User: The target is the KEOPS complex component from Methanosarcinales, and the binder is a 77-residue minibinder.
Target sequence: MLTEENIIQVICGDASITSTEDFIHRIKQISEKHGITIQAIDADFLAGRKHAIFAAEKAIRAFKKGENIAKNLEMETLLYIAGTRQIEKALQFGIKRGKNKIALIAINPQTRKTDVIKELRELISEDPRAIDYTNSKKEKITQTFNITHQEIEAAGEEKIPDLVLERVALTDLTK
Starting binder, the first parent sequence: MSVKELFKEFSKAYAKVDPKYREGLEHVLENYDDEELKEIMLALATAGQIRGKIIKDEEFKELEKVIRKVRKKFLGE

Predicted complex (target, then binder):
């Protein structure tokens, strides 16, 4: 669908964040240096790599069509990750102070390759599994995405990531 | 059946199960391209299959039939 290729790269791992403002400022500097979009997300809200990539793809399309509600692509990405059109609600998915697992999503709107991942790896101690859905995330994810006990009983817990994908898709369908 | 025609059938069945999405589905049908319509249908297909297992009434049966068409067309199932 996209007329220009967009490269979505995701790294995740452990971060010790003393100031969210300083961490976001550092990410903004990297974004500006490379001319790309970078969003940082609390990995406890992520139900897998497909969740993050699907949400980023929807945000890119919303910007292309002029249907975005956020001013910038990184916030639009967070809206779709959260499955909401309410910015205040989506901000709760952002990084927090302390020792946390996070994901960094880099969106490159050009086909020309840039090796921003090396710079992003300096901000975290990489752990590719941090983005995975695990049972430890069940309570937070099911409460956050309003996944009911009936859905879980019918589908099995292994289908929770697919239900999150449905919630992300529904974001475009709500008023 | 074209992607747009399939999405019309899908959205009609989905809106019967969950009417709050009727307007949103109509907007998407009118304004989104085929690849976007395909992606929405695939993402929503899991919920329809699960609801069909929970509630076995006529509206969910109709949705299940359309979901099978969606999966056959795009996933070869």
């Amino acid at each position: 669908m996209l007329t220009e290729e967009n490269i979505i790269q995701v790294i995740c791992g452990d971060a010790s964040i003393t100031s969210t403002e300083d961490f976001i400022h550092r990410i903004k500097q990297i974004s500006e240096k490379h001319g790309i979009t970078i969003q940082a997300i609390d990995a406890d809200f992520l139900a897998g790599r497909k969740h993050a990539i699907f949400a980023a793809e929807k945000a890119i399309r919303a910007f292309k069509k002029g249907e975005n509600i956020a001013k910038n692509l990184e916030m639009e990405t967070l809206l779709y990750i959260a499955g909401t059109r309410q910015i205040e609600k989506a901000l709760q998915f952002g990084i927090k102070r302390g020792k946390n697992k996070i994901a960094l999503i880099a969106i490159n709107p050009q086909t020309r390759k840039t090796d921003v991942i090396k710079e992003l790896r300096e901000l975290i101690s990489e752990d590719p599994r941090a983005i995975d859905y695990t049972n430890s995330k069940k309570e937070k994810i099911t409460q956050t995405f309003n996944i009911t006990h009936q859905e879980i009983e019918a589908a099995g817990e292994e289908k929770i990531p697919d239900l999150v994908l449905e919630r992300v898709a529904l974001t475009d369908l709500t008023k | 059946m074209s992607v747009k025609e399939l999405f019309k059938e899908f959205s009609k069945a989905y809106a019967k199960v969950d009417p709050k999405y009727r307007e949103g589905l109509e907007h998407v049908l009118e304004n989104y391209d085929d690849e976007e319509l395909k992606e929405i249908m695939l993402a929503l297909a899991t919920a329809g299959q699960i609801r069909g297992k929970i509630i076995k009434d006529e509206e969910f049966k109709e949705l299940e039939k359309v979901i099978r068409k969606v999966r056959k067309k795009f996933l070869g199932e």
The structures and the binding outcomes are both computed by a model that scores predicted interfaces; none of them is measured. Rate D33V, in a binder loop: helps, hurts, or neutral?

Expert: Hurts, and by a large margin in the prediction. D33 has no steady contact with the target in the parent sequence, so no lost contact accounts for the drop. With V33 the model can't settle on a reliable placement for the binder. The change swaps a charged loop residue for a greasy one, but the contacts don't show why that matters so much.

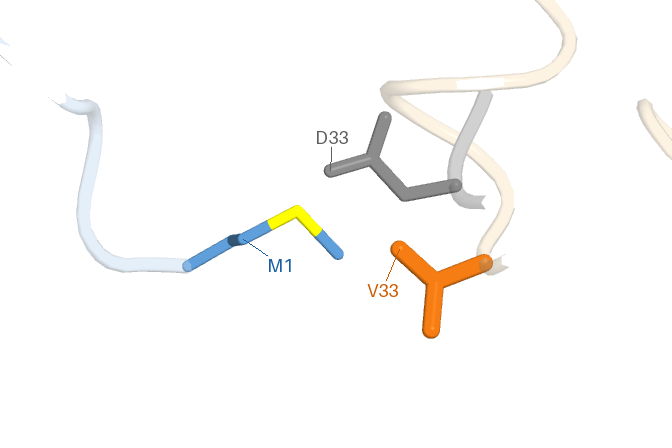
D33V in the binder loop, with the old side chain in gray, the new one in orange and target residue M1 in blue. Throughout, dashed lines are the polar contacts of just the one model drawn; a bond that most other predictions lack is treated as absent in the text.

User: Is the variant with E39D and K73R together predicted to bind the target more strongly?

Expert: Yes, it appears to bind more strongly, by a clear margin. On helix 3, E39 pairs with the target's R61 but sits near E57, another acid. D39 keeps both of those relationships and also touches F54. K73R, on helix 4, has no steady target contact before or after. The shorter acid may simply fit better here, though the two changes came together and the gain can't be assigned to either. Both are carried forward, so the parent sequence now has D39 and R73.

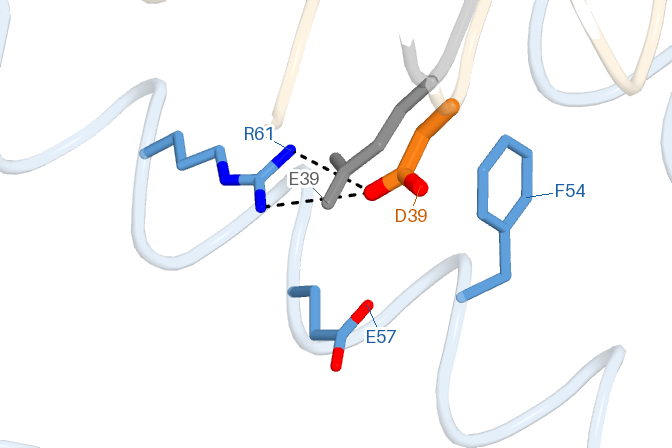
E39D on binder helix 3, shown with target residues F54, E57 and R61.

User: Could you check for me whether E36K gives the target a stronger partner than the parent sequence?

Expert: No, a much weaker one is predicted. E36, on helix 3, lies against the target's R61 and forms a salt bridge with K65. Lysine reverses the charge, and the model finds no dependable pose for the variant. The likely reason is repulsion: a positive side chain would face two positive target residues.

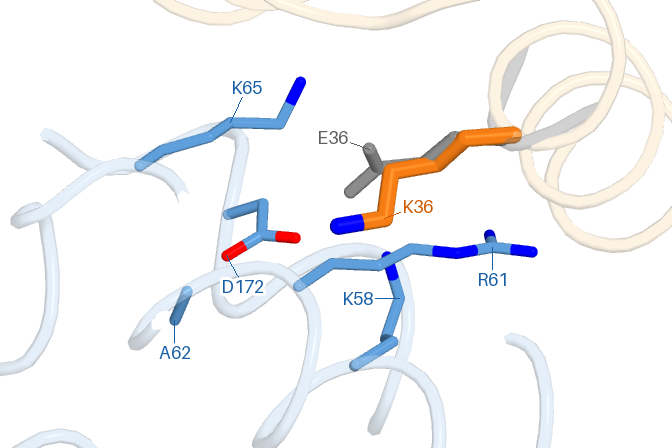
E36K laid onto the earlier design's pose, near target residues K58, R61, A62, K65 and D172.

User: Rate L25V, on helix 2: helps, hurts, or neutral?

Expert: Hurts, with a large predicted loss. L25 rests against the target's L173, and V25 only grazes it. Some contacts appear elsewhere: the backbone of G24 hydrogen-bonds to the backbone of L173, V28 reaches D172, and L44 reaches E166. They don't make up for the change. Valine is smaller than leucine, so it probably fills the space beside L173 less well.

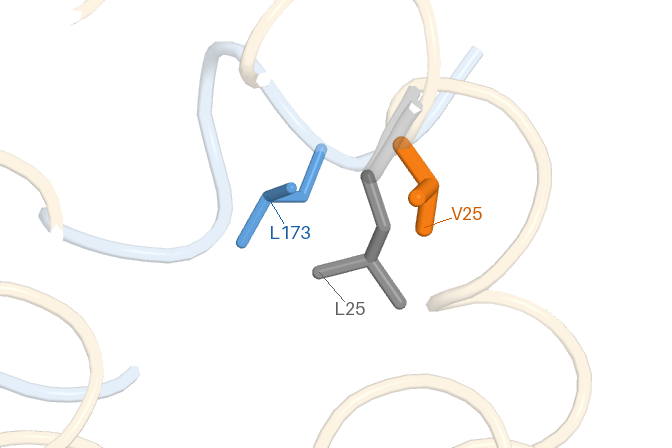
L25V on binder helix 2, beside target residue L173.

User: Is the G24F variant predicted to bind the target more strongly?

Expert: No, it appears to bind far more weakly, even though the new side chain makes plenty of contact. G24 has only a faint touch on L173, while F24 lies against L170, D172 and L173 of the target. Its neighbors pay for that: Y21 loses T174, L25 loses L173, and H27 loses its hydrogen bond to E67. The bulky ring probably crowds out contacts that were already working.

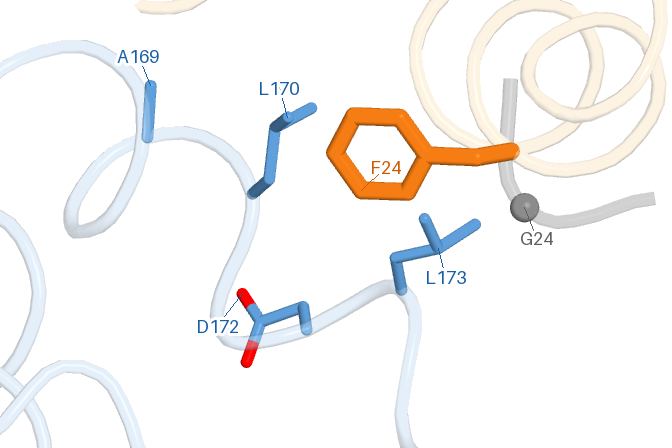
G24F on binder helix 2, with target residues A169, L170, D172 and L173.

User: Do D39G and L44Y, made together on helix 3, give a stronger partner than the parent sequence?

Expert: No, a much weaker one is predicted, and the variant has no trustworthy pose. In the parent sequence, D39 touches F54 and pairs with R61 of the target, while L44 sits against L170. Glycine has no charge to offer R61, and tyrosine is larger than leucine and more polar. Either change could be responsible; this variant doesn't separate them.

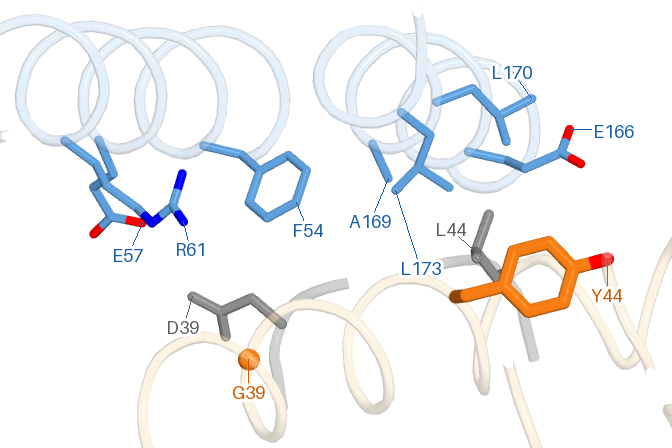
D39G and L44Y on binder helix 3, with target residues F54, E57, R61, E166, A169, L170 and L173.

User: Rate V28Y with I54Q: helps, hurts, or neutral?

Expert: Hurts, again by a large predicted margin. V28, on helix 2, nestles against the target's L173, and I54, on helix 3, covers Q150 and A154. The variant leaves the model without a convincing binding position. One change puts a large ring where a small greasy side chain sat, and the other puts a polar group in place of a greasy one. Either might do the damage, and the pair can't say which.

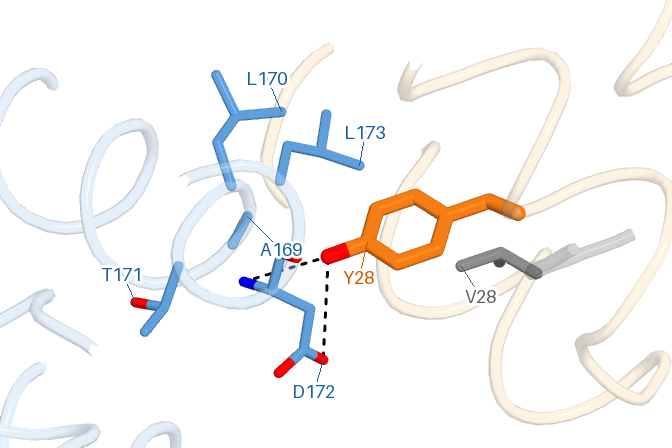
V28Y on binder helix 2, with target residues A169, L170, T171, D172 and L173.

User: Is the variant with L25I and K53H predicted to bind more strongly?

Expert: No, it appears comparable. I25 still rests on the target's L173, which fits the idea that size matters there: isoleucine is as large as leucine, and valine is smaller. On helix 3, K53 gives up its contact with A154, and H53 merely brushes T148. Elsewhere L44 gains A169 and L173, and the backbone of G48 hydrogen-bonds to E166, while A43, A47 and I50 each lose a contact. The parent sequence keeps L25 and K53.

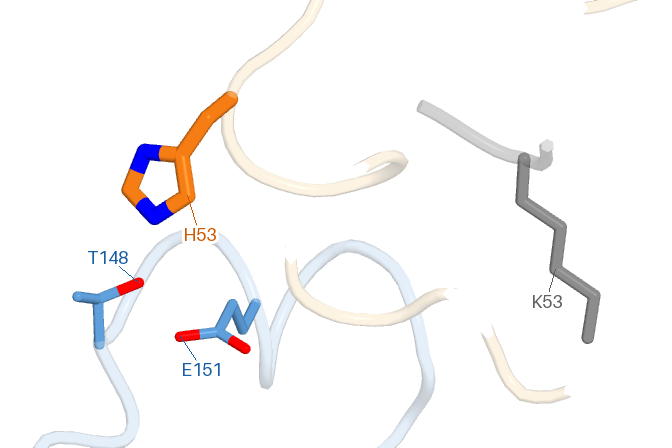
K53H on binder helix 3, with the old binder laid onto the new pose, near target residues T148 and E151.

User: Does Y32L, in the loop after helix 2, make a stronger partner than the parent sequence?

Expert: No, a far weaker one is predicted. Y32 is a busy residue: it lies against the target's K65 and D172 and hydrogen-bonds to E67, D172 and K175. With L32 there is no pose the model trusts. Leucine's side chain can't form hydrogen bonds, which probably makes it a poor match for such a charged patch.

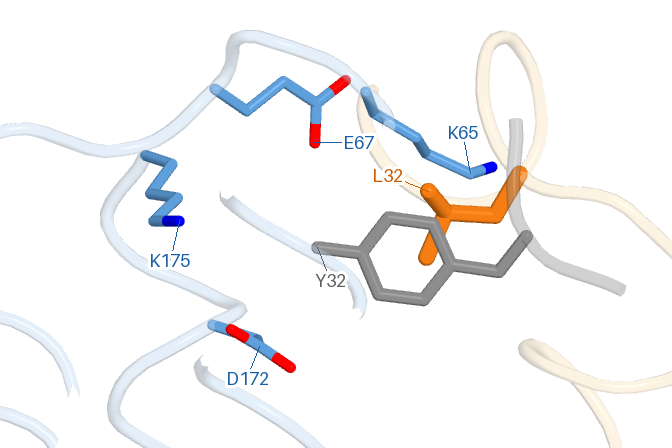
Y32L in the binder loop, with target residues K65, E67, D172 and K175.

User: Rate Y14T with R51A: helps, hurts, or neutral?

Expert: Hurts, with a large predicted drop. R51, on helix 3, forms salt bridges with E151 and E166 of the target, although R167 nearby carries the same charge. A51 makes no steady contact at all. Y14, on helix 1, only skims E166 and L170, and T14 loses even that. Losing the arginine's charge is the more obvious cost, but the changes were made together, so that remains an inference.

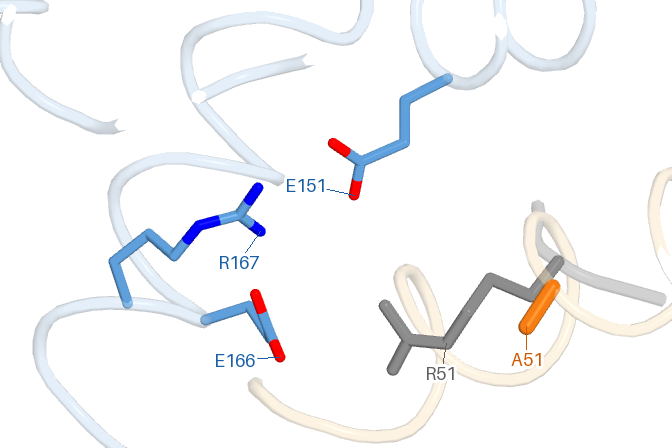
R51A on binder helix 3, with target residues E151, E166 and R167.

User: Is the E59S variant, on helix 4, predicted to bind more strongly?

Expert: No, it appears comparable. Neither E59 nor S59 has a steady contact with the target. Small shifts elsewhere, with I50 gaining E151 and K53 losing A154, come with no real change in the prediction. This position seems tolerant of losing its charge, and the parent sequence stays as it was.

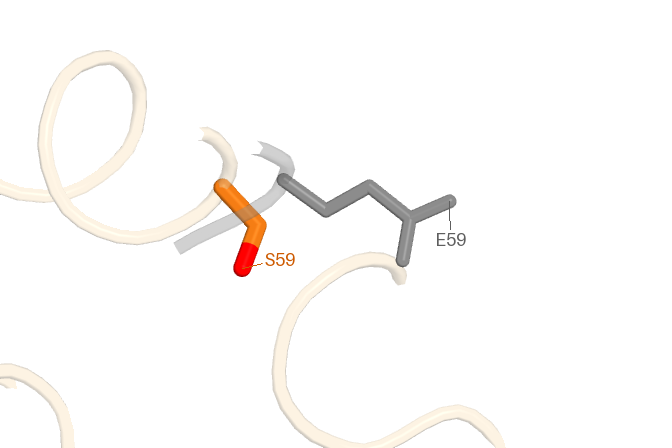
E59S on binder helix 4, where no target residue is close enough to be drawn.

User: Could A43G, on helix 3, give the target a stronger partner?

Expert: No, a much weaker one is predicted. A43 is small, yet it touches both F54 and L165 of the target. Glycine removes that side chain, and the model no longer finds a pose it can rely on. Glycine also tends to loosen helices, so the loss may come from the missing contact, a less stable helix, or both.

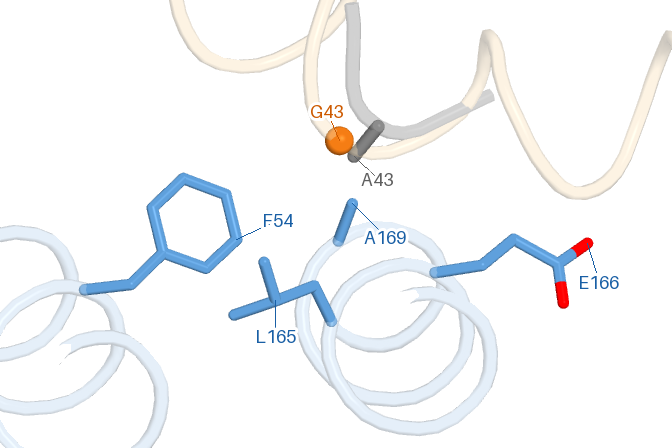
A43G on binder helix 3, with target residues F54, L165, E166 and A169.

User: Rate N31R, at the end of helix 2: helps, hurts, or neutral?

Expert: Hurts, by a wide margin in the prediction. N31 has only a light contact with the target's K65. R31 touches K65 and E67 just as lightly, and H27 loses its hydrogen bond to E67. Placing a positive charge beside K65 is probably unfavorable, and the faint contact with E67 doesn't compensate.

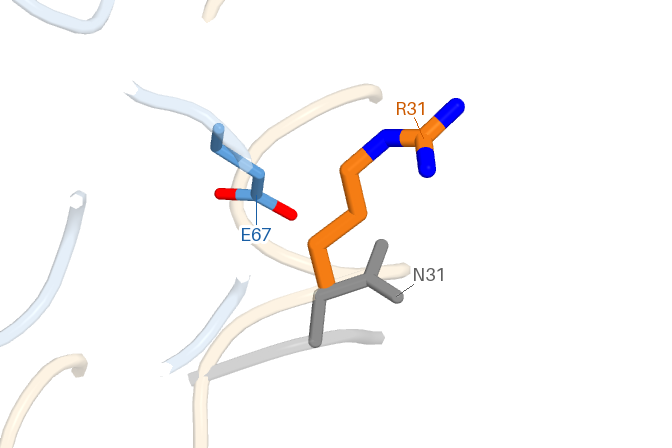
N31R on binder helix 2, with target residue E67.

User: Is the E64L variant, on helix 4, predicted to bind more strongly?

Expert: Yes, it appears to bind much more strongly. The contacts don't explain it: neither E64 nor L64 has a steady contact with the target, and the one listed difference is a loss, A43 letting go of L165. The leucine might help the binder's own packing, but nothing here shows that. L64 is carried forward in the parent sequence, alongside D39 and R73.

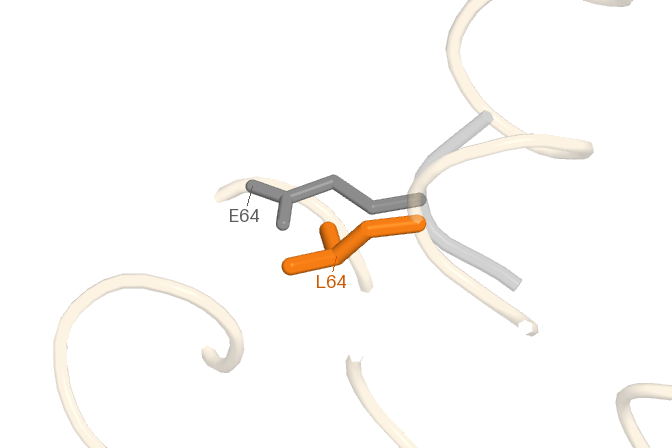
E64L on binder helix 4, where no target residue is close enough to be drawn.

User: Does K53Q give a stronger partner than this new parent sequence?

Expert: No, a weaker one is predicted, by a clear margin. K53 touches the target's A154 and its side chain hydrogen-bonds to that residue's backbone. Q53 keeps the touch but loses the hydrogen bond, perhaps because glutamine is shorter. K53H was neutral alongside L25I, but the K53 hydrogen bond wasn't among the parent's contacts then.

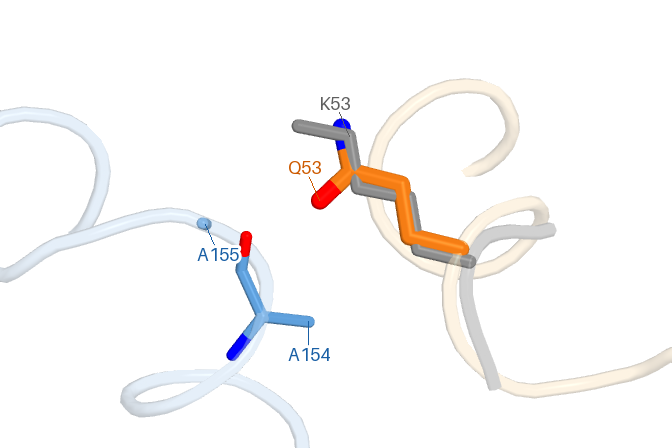
K53Q on binder helix 3, with target residues A154 and A155.

User: Rate E23A with A47P: helps, hurts, or neutral?

Expert: Hurts, with a large predicted loss. E23 has no steady target contact, and neither does A23. On helix 3, P47 keeps A47's contact with the target's E166 and adds L163. Farther off, Y32 loses K65 and E67, and E36 trades its salt bridge with K65 for one with R61. Proline often disrupts helices, which could explain the shifts, though the variant doesn't isolate it.

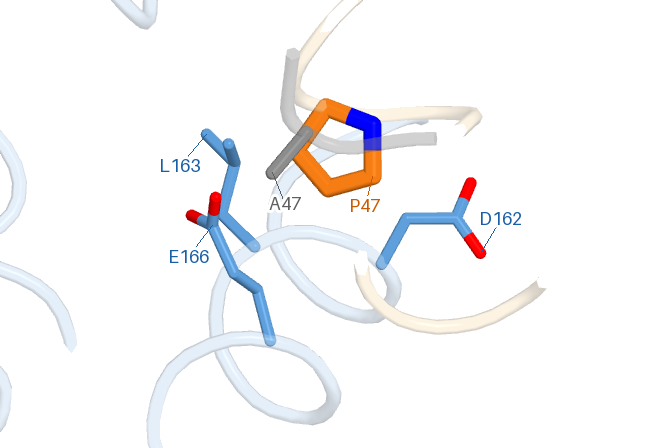
A47P on binder helix 3, with target residues D162, L163 and E166.

User: Is the D39R variant predicted to bind more strongly?

Expert: No, it appears to bind more weakly, by a clear margin. D39 sits close to the target's E57, an acid like itself, and R39 turns that into a salt bridge. Y14, K20 and Y32 also pick up contacts. But V28 loses L173, and Y32 loses both K65 and its hydrogen bond to D172. The new salt bridge probably doesn't repay those losses.

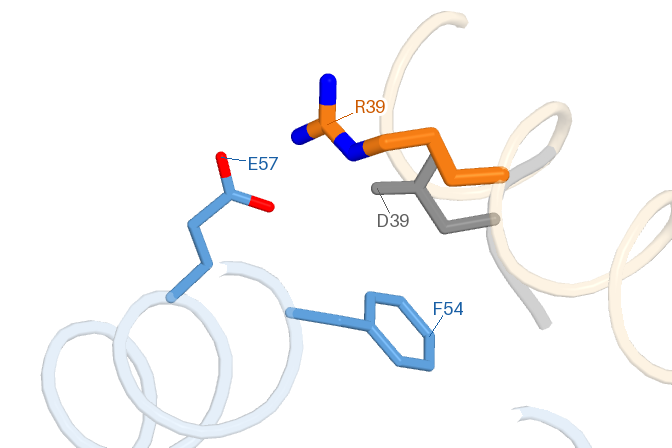
D39R on binder helix 3, with target residues F54 and E57.

User: Could you check whether T46N, on helix 3, makes a stronger partner than the parent sequence?

Expert: Yes, a stronger partner is predicted, by a clear margin. N46 keeps T46's contact with the target's D162. Nearby, A43 touches F54, L44 reaches E166, and I50 reaches A154. Asparagine's polar amide probably suits a spot beside an acid, though threonine is polar too, so the benefit may lie in the neighboring contacts. N46 is carried forward.

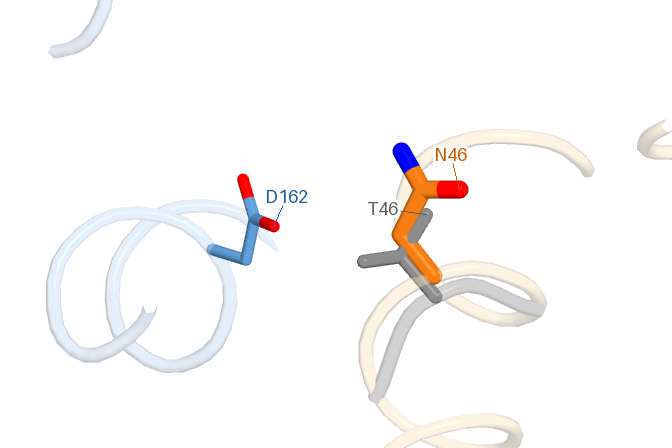
T46N on binder helix 3, with target residue D162.

User: Which design is the best overall?

Expert: The T46N variant, which combines E39D, T46N, E64L and K73R. It is predicted to bind far more strongly than the starting design, with a confident modelled interface.
Final binder sequence: MSVKELFKEFSKAYAKVDPKYREGLEHVLENYDDEELKDIMLALANAGQIRGKIIKDEEFKELLKVIRKVRKRFLGE

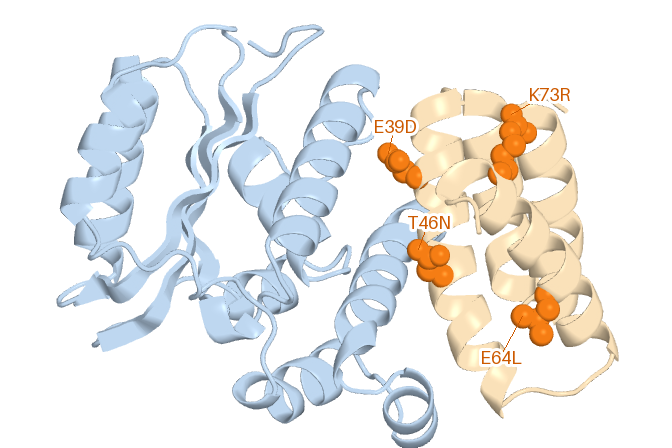
The whole final complex, with the target in pale blue, the binder in pale orange and the changed side chains as orange spheres.

User: So what does this target want from a binder?

Expert: The predictions favor a binder whose helices 2 and 3, with the loop between them, carry the interface. Against the target's L173, position 25 wants a full-sized greasy side chain: leucine or isoleucine, not valine. G24 is best left small, since a large ring there disturbs its neighbors. V28 also meets L173, but its only test was paired with I54Q, so the case for keeping either residue is suggestive.

Around the target's K65 and R61, the predictions favor a negative charge at position 36 and disfavor added positive charge at 31 or 36. At 39, aspartate is the safest choice: arginine is worse even with a salt bridge to E57, and glycine failed only in a paired change. Y32 should stay, because it combines an aromatic ring with hydrogen bonds.

Farther along helix 3, A43 should keep its small side chain, and asparagine is favored at 46 beside D162. R51 suits the acids E151 and E166, though its removal was tested only with Y14T. Lysine at 53 is preferred to glutamine, while histidine remains unsettled. Proline at 47 looks risky, with the same caution about paired changes.

Finally, contact counts aren't everything. G24F gains contacts and loses predicted binding, while E64L improves it greatly without touching the target. Positions away from the interface deserve testing too, and D33 shows that they can also do harm.